Reshaping a minibinder against a bacterial four-helix bundle protein

The starting design is a helical minibinder of 89 residues that lays its third helix along a bacterial four-helix bundle protein. Every structure and binding outcome here comes from prediction, and none from measurement.

Target: MATIEKFEDIKSWQKARDLCKSINTLTNKSEFARDWSLKDQIKRSSGSSMDNIAEGFDRNSTKEFRQYLFISKASTSEVKSQLYRALDQEYITKDEFNKAFVLATDVSKLIGGLLNYLKDKNIRKIN

Starting binder: DKIRRELRRLARKLLKAYKDGNDDEYEDAGEELAEYILDNTDDGKDKKKVIIAFFDAVNELIEAANDAPDEDEDDLVDAAADKFSEIIN

Predicted complex (target, then binder):
């Protein structure tokens, strides 16, 4: 489908949702779940990745959308850092780390690519 | 038509730059295609939605190229041009 009508249509949002599902699974492992501080931090960061894309989409201006996408991208980077913290504590295996880290990297790349096309140059030319 | 012919040309340029691994040419081709789509989109359309749809269609083209490396480039380009035409219309 070539049109975007709702935030669920956005590929970066869909990938961020996949990341959230992966994080939720990992944080339910018994040792990870007992570290409530790191569990809370990584769930907040992955949720922020996903939710800021949706909220930015509903804003009136593309400039506001870009602001939310920057927040989403920053939150995705926090998840990547927190995955290292979970790995170092042996809460997750190297394979589990790699899978979640690839998802986070994909989210970051999709957001970055989208931000590149939402530049003022492209918008001003049409607006 | 003229618009679809240009969309196919720009999509082929983008795909070639991707397959060549030339990041600078890929970015240039992507921006050229985005500008063309925006220039030909009705003024009443939400430009944010147009850009999102464009970027996601580009990612679909690239995914299709990766998934079917033996597929004829003309078929990939035609499919991409169809999606870009839907975005414009």
């Amino acid at each position: 489908m070539a049109t975007i009508e709702k935030f669920e249509d956005i590929k970066s949002w869909q990938k961020a949702r996949d990341l959230c599902k992966s994080i939720n699974t990992l944080t339910n492992k018994s040792e990870f779940a007992r570290d409530w501080s790191l569990k809370d931090q990584i769930k907040r960061s992955s949720g922020s990745s996903m939710d800021n894309i949706a909220e930015g989409f509903d804003r009136n201006s593309t400039k506001e959308f870009r602001q939310y996408l920057f927040i989403s991208k920053a939150s995705t980077s926090e998840v990547k850092s927190q995955l290292y913290r979970a790995l170092d504590q042996e809460y997750i295996t190297k394979d589990e780390f790699n899978k979640a880290f690839v998802l986070a990297t994909d989210v970051s790349k999709l957001i970055g690519g989208l931000l590149n096309y939402l530049k003022d140059k492209n918008i001003r030319k049409i607006n | 038509d003229k618009i679809r012919r240009e969309l196919r040309r720009l999509a082929r340029k983008l795909l070639k730059a991707y397959k060549d691994g030339n990041d600078d040419e890929y970015e240039d081709a992507g921006e050229e295609l985005a500008e063309y789509i925006l220039d030909n989109t009705d003024d009443g359309k939400d430009k944010k939605k147009v850009i999102i749809a464009f970027f996601d269609a580009v990612n679909e083209l690239i995914e299709a190229a990766n998934d079917a490396p033996d597929e004829d480039e003309d078929d990939l380009v035609d499919a991409a041009a169809d999606k870009f035409s839907e975005i414009i219309n």

On that helix, binder I52 sits among target I4, I10, F57, F65 and L114. Binder I51, F54 and F55, with A34 from helix 2, gather around target Y117, while binder D56 and E60 engage target K11. Each candidate carries substitutions in the best binder so far, the parent, and is compared with it.

The model says K to M at position 48 with D to N at position 56 strengthens the interface. M48 gives up hydrogen bonds to the target backbone but lies against target F57, T62 and F65. N56 bonds to the backbone of target D9 as well as K11, plausibly because an amide can donate a hydrogen bond where a carboxylate cannot. Either could be responsible, and both are carried forward.

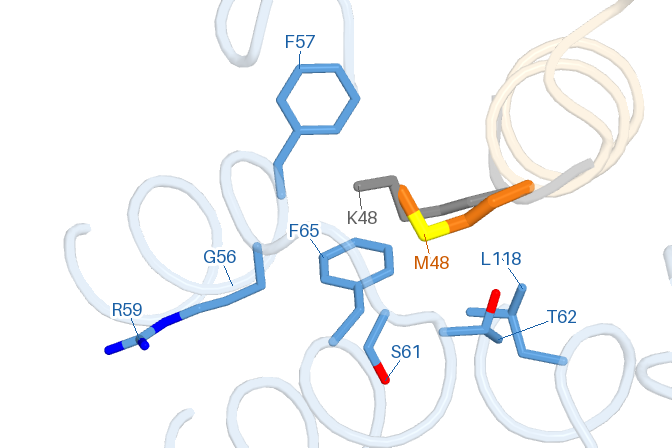
K to M at position 48, with the old side chain gray, the new one orange, and target residues including F57, T62 and F65 blue. These views use one predicted model apiece and draw its polar contacts as dashes; only those that persist from model to model count as bonds in the text.

What E to Q at position 31, E to A at 63 and E to D at 86 do, basically, is leave predicted binding as it was. Salt bridges to target K121 and K11 go, perhaps offset by Q31 meeting target Y117 and N122. The parent stays.

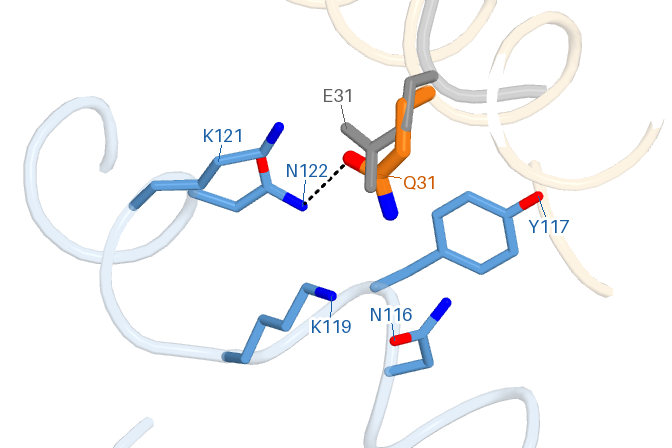
E to Q at position 31, near target Y117, K121 and N122.

The predicted outcome of F to N at position 55 with D to E at 78 is better engagement of the target. N55 still touches target L114 and Y117, without the ring's packing on L110 and G113. Position 78 makes no lasting contact, so the smaller, polar residue at 55 is the likelier cause, though it is not tested alone. This becomes the parent.

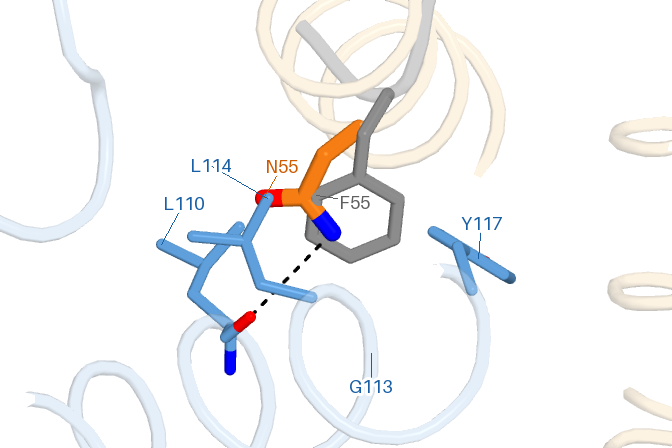
F to N at position 55, near target L110, G113, L114 and Y117.

Within the binding region, E to F at position 27 with F to K at 54 strongly disfavors modelled binding. F27 reaches target G113 but forfeits a salt bridge to K119. K54 hydrogen-bonds to target Y117, yet a charged side chain may be a poor replacement for aromatic packing there. Neither is kept.

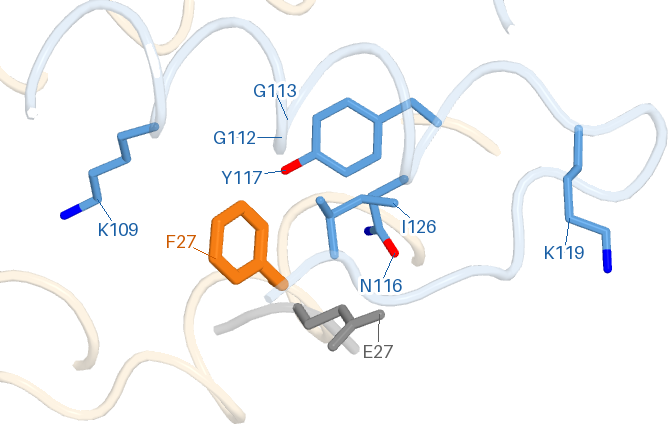
E to F at position 27, near target G113, N116 and K119.

On helices 2 and 3, E to F at position 27 with K to E at 47 weakens predicted binding. F27 only grazes target N116, where the glutamate packed and also paired with K119. Position 47 leaves target I126 for K125 and the R124 backbone, which apparently does not compensate. The parent stands.

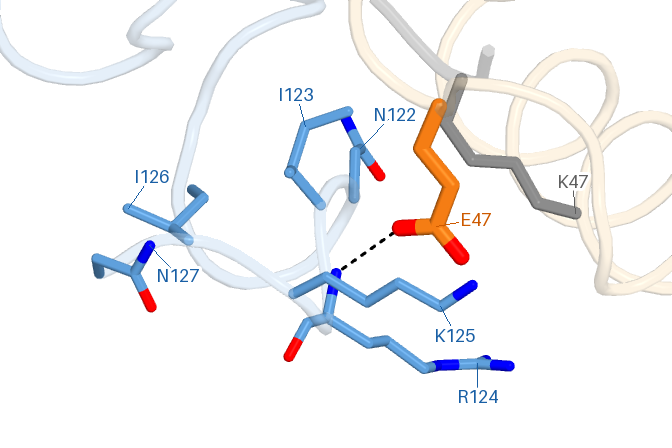
K to E at position 47, near target R124, K125 and I126.

The model says N to Y at position 56 with N to L at 59 greatly weakens the interface. The binder cannot be placed reliably, so there are no new contacts to read. A bulky ring may not fit where N56 bonds to the backbone of target D9 and K11. The pair is dropped.

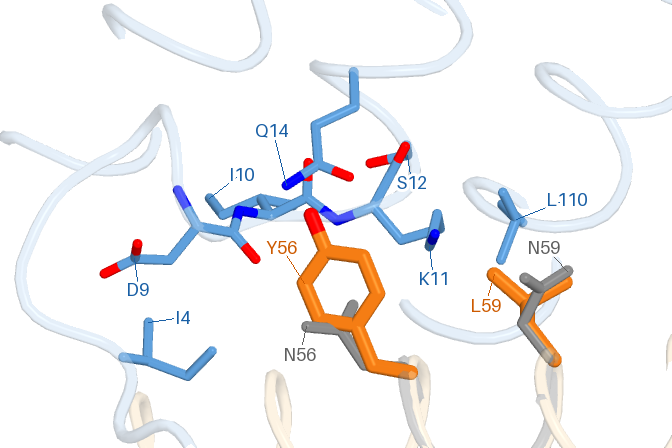
N to Y at position 56 and N to L at 59, overlaid on the parent's pose near target D9, K11 and L110.

What A to S at position 34 and K to F at 49 do is sharply reduce expected binding. Serine scarcely reaches target Y117, against which alanine rested, and F49 keeps target F57 but loses I4. Thinner packing at either site could explain the loss, and the parent remains.

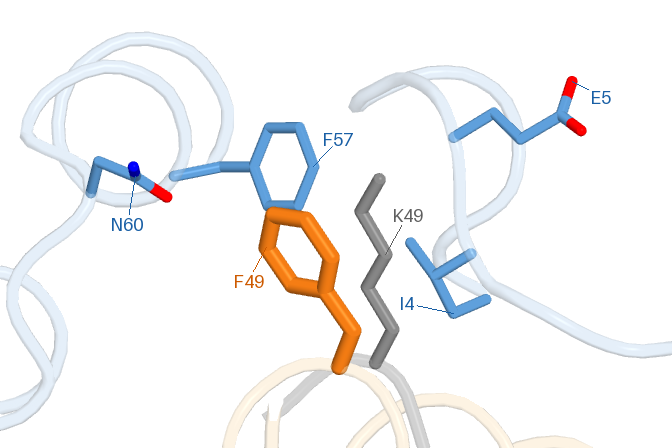
K to F at position 49, near target I4 and F57.

The computed outcome of T to A at position 41, M to I at 48 and E to A at 71 is essentially no change. Positions 41 and 71 lie in loops without stable target contacts. I48 keeps target F65 and trades F57 for S61 and T62, seemingly an even exchange. The parent is retained.

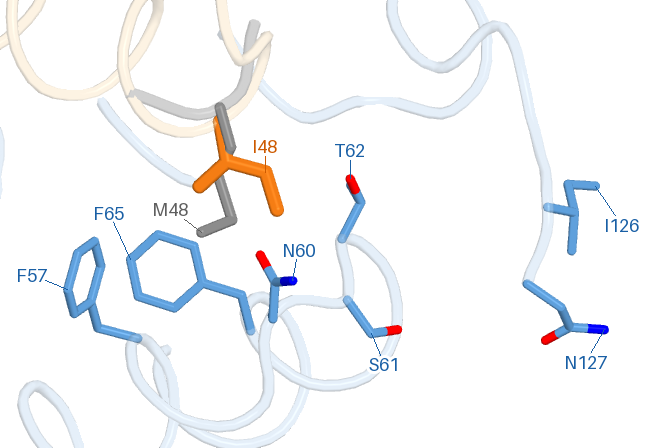
M to I at position 48, near target F57, S61, T62 and F65.

At the interface, E to F at position 27, M to I at 48 and N to G at 59 together favor predicted binding. F27 now lies across target K109, G112 and G113, where the glycines leave room for a ring. I48 moves to target I123, and binder Y18 gains target D106 and K109. G59 largely lets go of target K11 and L110. Since F27 also appeared in losing candidates, removing the side chain at 59 may let the binder settle differently, but no substitution is isolated. This is the new parent.

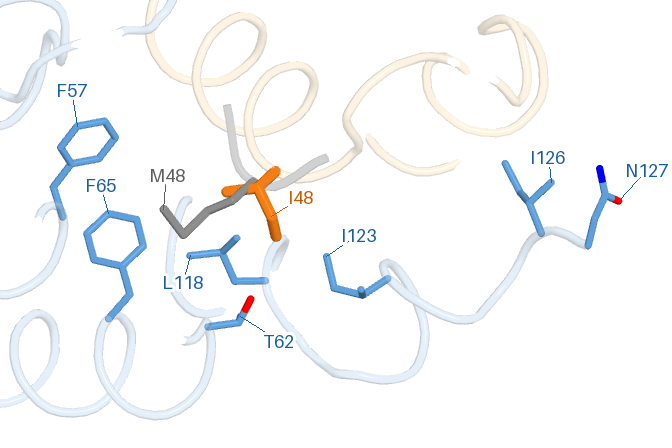
M to I at position 48, near target F57, F65 and I123.

Across helices 2 and 3, F to D at position 27, I to V at 51 and G to V at 59 greatly weaken modelled binding. The ring's packing over the target glycines disappears, V51 falls short of target I123, and binder Y18 disengages. V59 restores contact with target K11 and L110, evidently not enough, and the candidate is discarded.

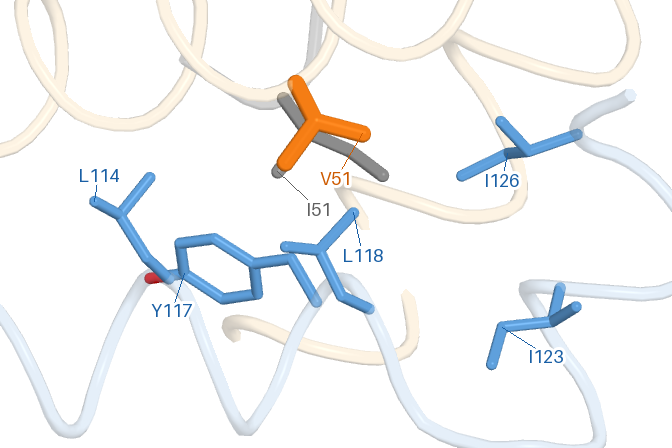
I to V at position 51, near target Y117, L118 and I123.

The model says E to Q at position 31, I to V at 62 and E to R at 86 weaken the interface. Q31 swaps a salt bridge with target K121 for a hydrogen bond to N122, and R86 gains a backbone bond to target M1. The shorter V62 loses target D106 and L110, and binder Y18 comes away too. Those losses seem the likelier cost, since Q31 was tolerated earlier. The parent stays.

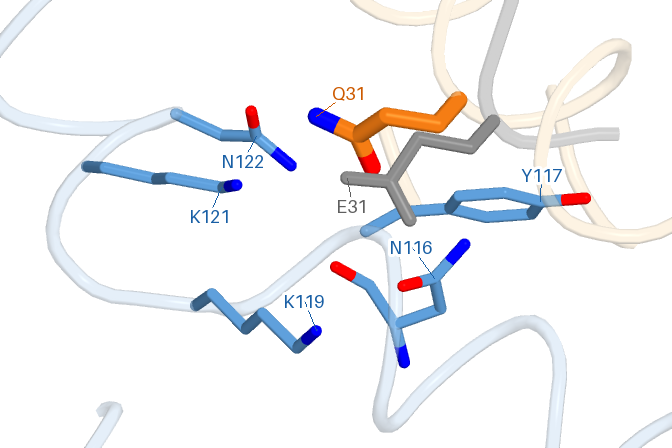
E to Q at position 31, near target K121 and N122.

What Y to S at position 26 and V to I at 58 do is reduce predicted binding. Neither new side chain holds the target. Target K109 loses both binder Y26 and Y18, suggesting that rings against its long aliphatic stem matter. The pair is set aside.

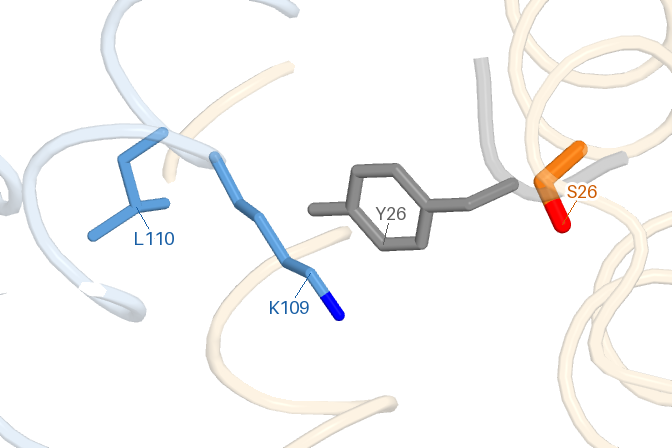
Y to S at position 26, near target K109 and L110.

The expected outcome of N to E at position 56 with N to I at 66 is a large loss of engagement. E56 keeps the bond to the target K11 backbone but loses D9, again consistent with a need for a donor. I66 cannot replace asparagine's hydrogen bond to target D106, and binder Y18 also detaches. Neither is kept.

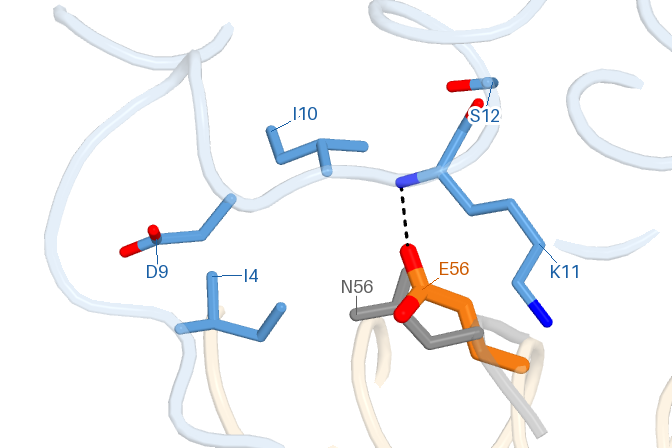
N to E at position 56, near target D9, I10 and K11.

Within the binding region, G to I at position 30, A to Y at 34 and I to Y at 51 strongly disfavor computed binding. Both tyrosines touch target Y117, but position 51 loses target L118 and I123, and I30 finds no steady partner. The added bulk probably crowds a snug site. The parent stands.

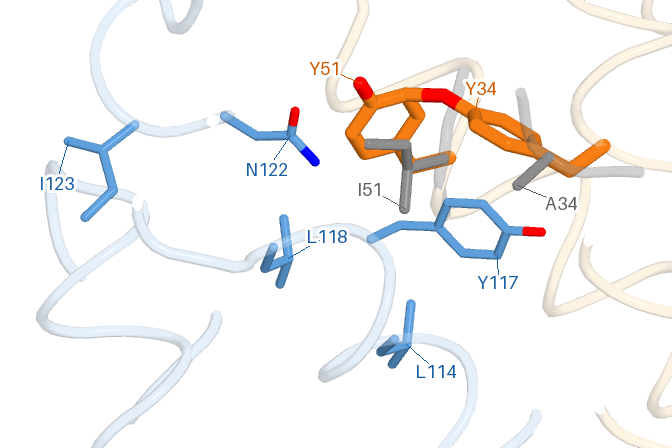
I to Y at position 51 and A to Y at 34, near target Y117, L118 and I123.

A conservative set, L to I at position 38, V to I at 58 and E to D at 63, leaves predicted binding about as it is. I38 still meets target N122, I58 reaches target Y117, and D63 preserves the salt bridges to target K11 and K15. Similar chemistry seems to do a similar job, and the parent remains.

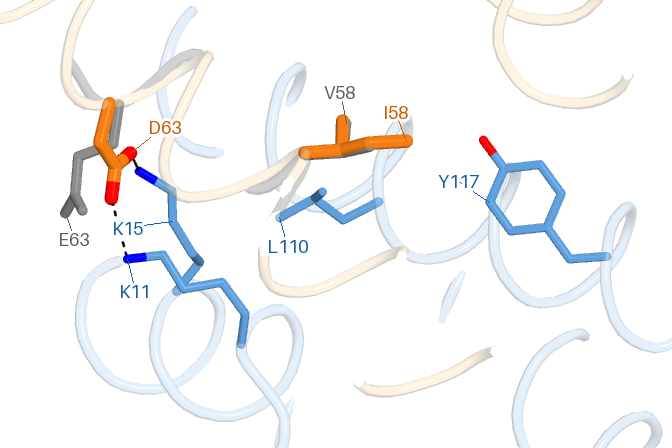
E to D at position 63 and V to I at 58, near target K11, K15, L110 and Y117.

The model says E to L at position 35 with E to H at 63 weakens the interface. L35 rests on target N122 instead of pairing with K121, and H63 merely brushes target K15. Lost charge pairing is a reasonable explanation, although an earlier candidate tolerated alanine at 63. The pair is dropped.

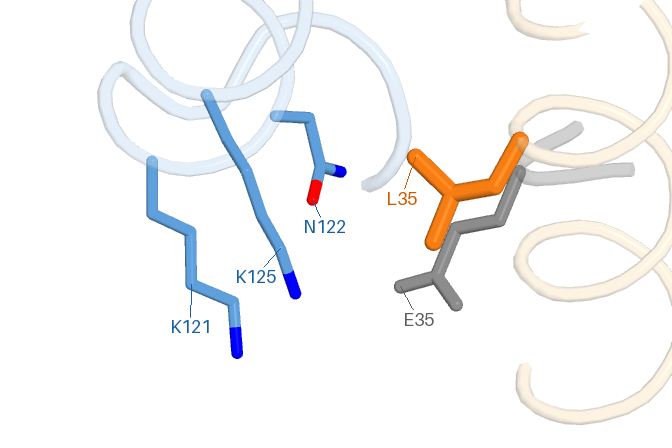
E to L at position 35, near target K121 and N122.

What E to Q at position 60 and E to D at 86 do is leave modelled binding much as it was. Before and after, these residues only skim target K11 and M1, respectively, so little appears to be at stake. The parent stays.

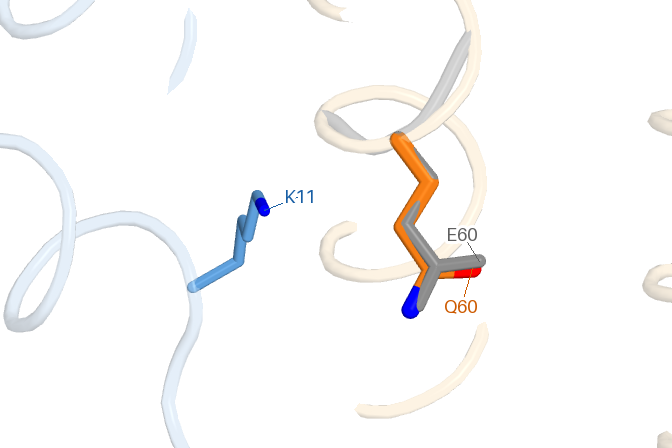
E to Q at position 60, near target K11.

The predicted outcome of D to E at position 43 with S to M at 85 is no real change. Neither site has a persistent target contact in either form, and the parent is retained.

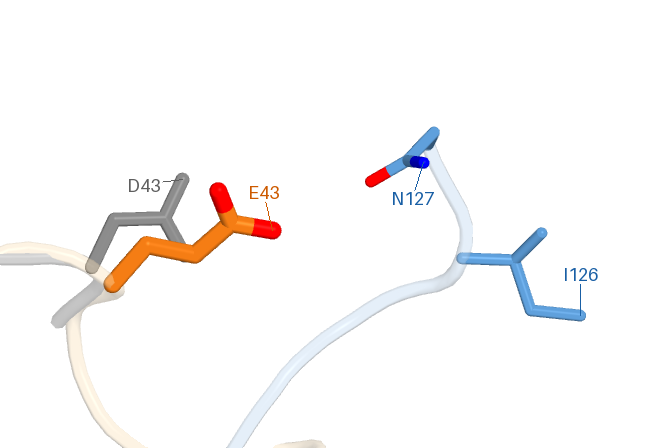
D to E at position 43, near target I126 and N127.

The best design overall carries F27, I48, N55, N56, G59 and E78. It is predicted to bind far better than the start, with a confidently modelled interface.

Final binder: DKIRRELRRLARKLLKAYKDGNDDEYFDAGEELAEYILDNTDDGKDKIKVIIAFNNAVGELIEAANDAPDEDEDDLVEAAADKFSEIIN

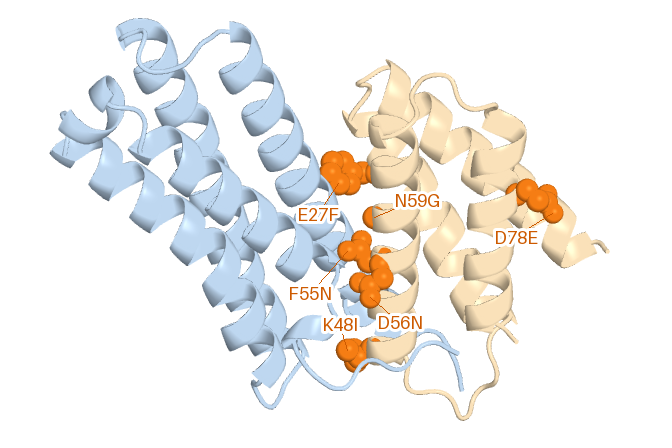
The final complex, with the target pale blue, the binder pale orange, and side chains that differ from the start as orange spheres.

For this target, the predictions favor a closely fitted hydrophobic center: binder I52 against target I4, I10 and F57, and a small A34, branched I51 and aromatic F54 around target Y117. Beside these they favor amides at binder 55 and 56, which hydrogen-bond to the target backbone. Along target D106 to G113, they favor rings at binder 18, 26 and 27, isoleucine at 62 and asparagine at 66, with the ring at 27 succeeding only in the company of I48 and G59. Acidic residues at binder 31, 35 and 63 complement the target's lysines, though 31 and 63 show some latitude.

Since substitutions always come in groups, the cautions are inferences too. The predictions argue against bulk or charge at binder 56, against crowding target Y117 or replacing binder F54 with a charge, and against trimming the side chains that cover target D106 and K109. The binder's loop substitutions bring no evident gain.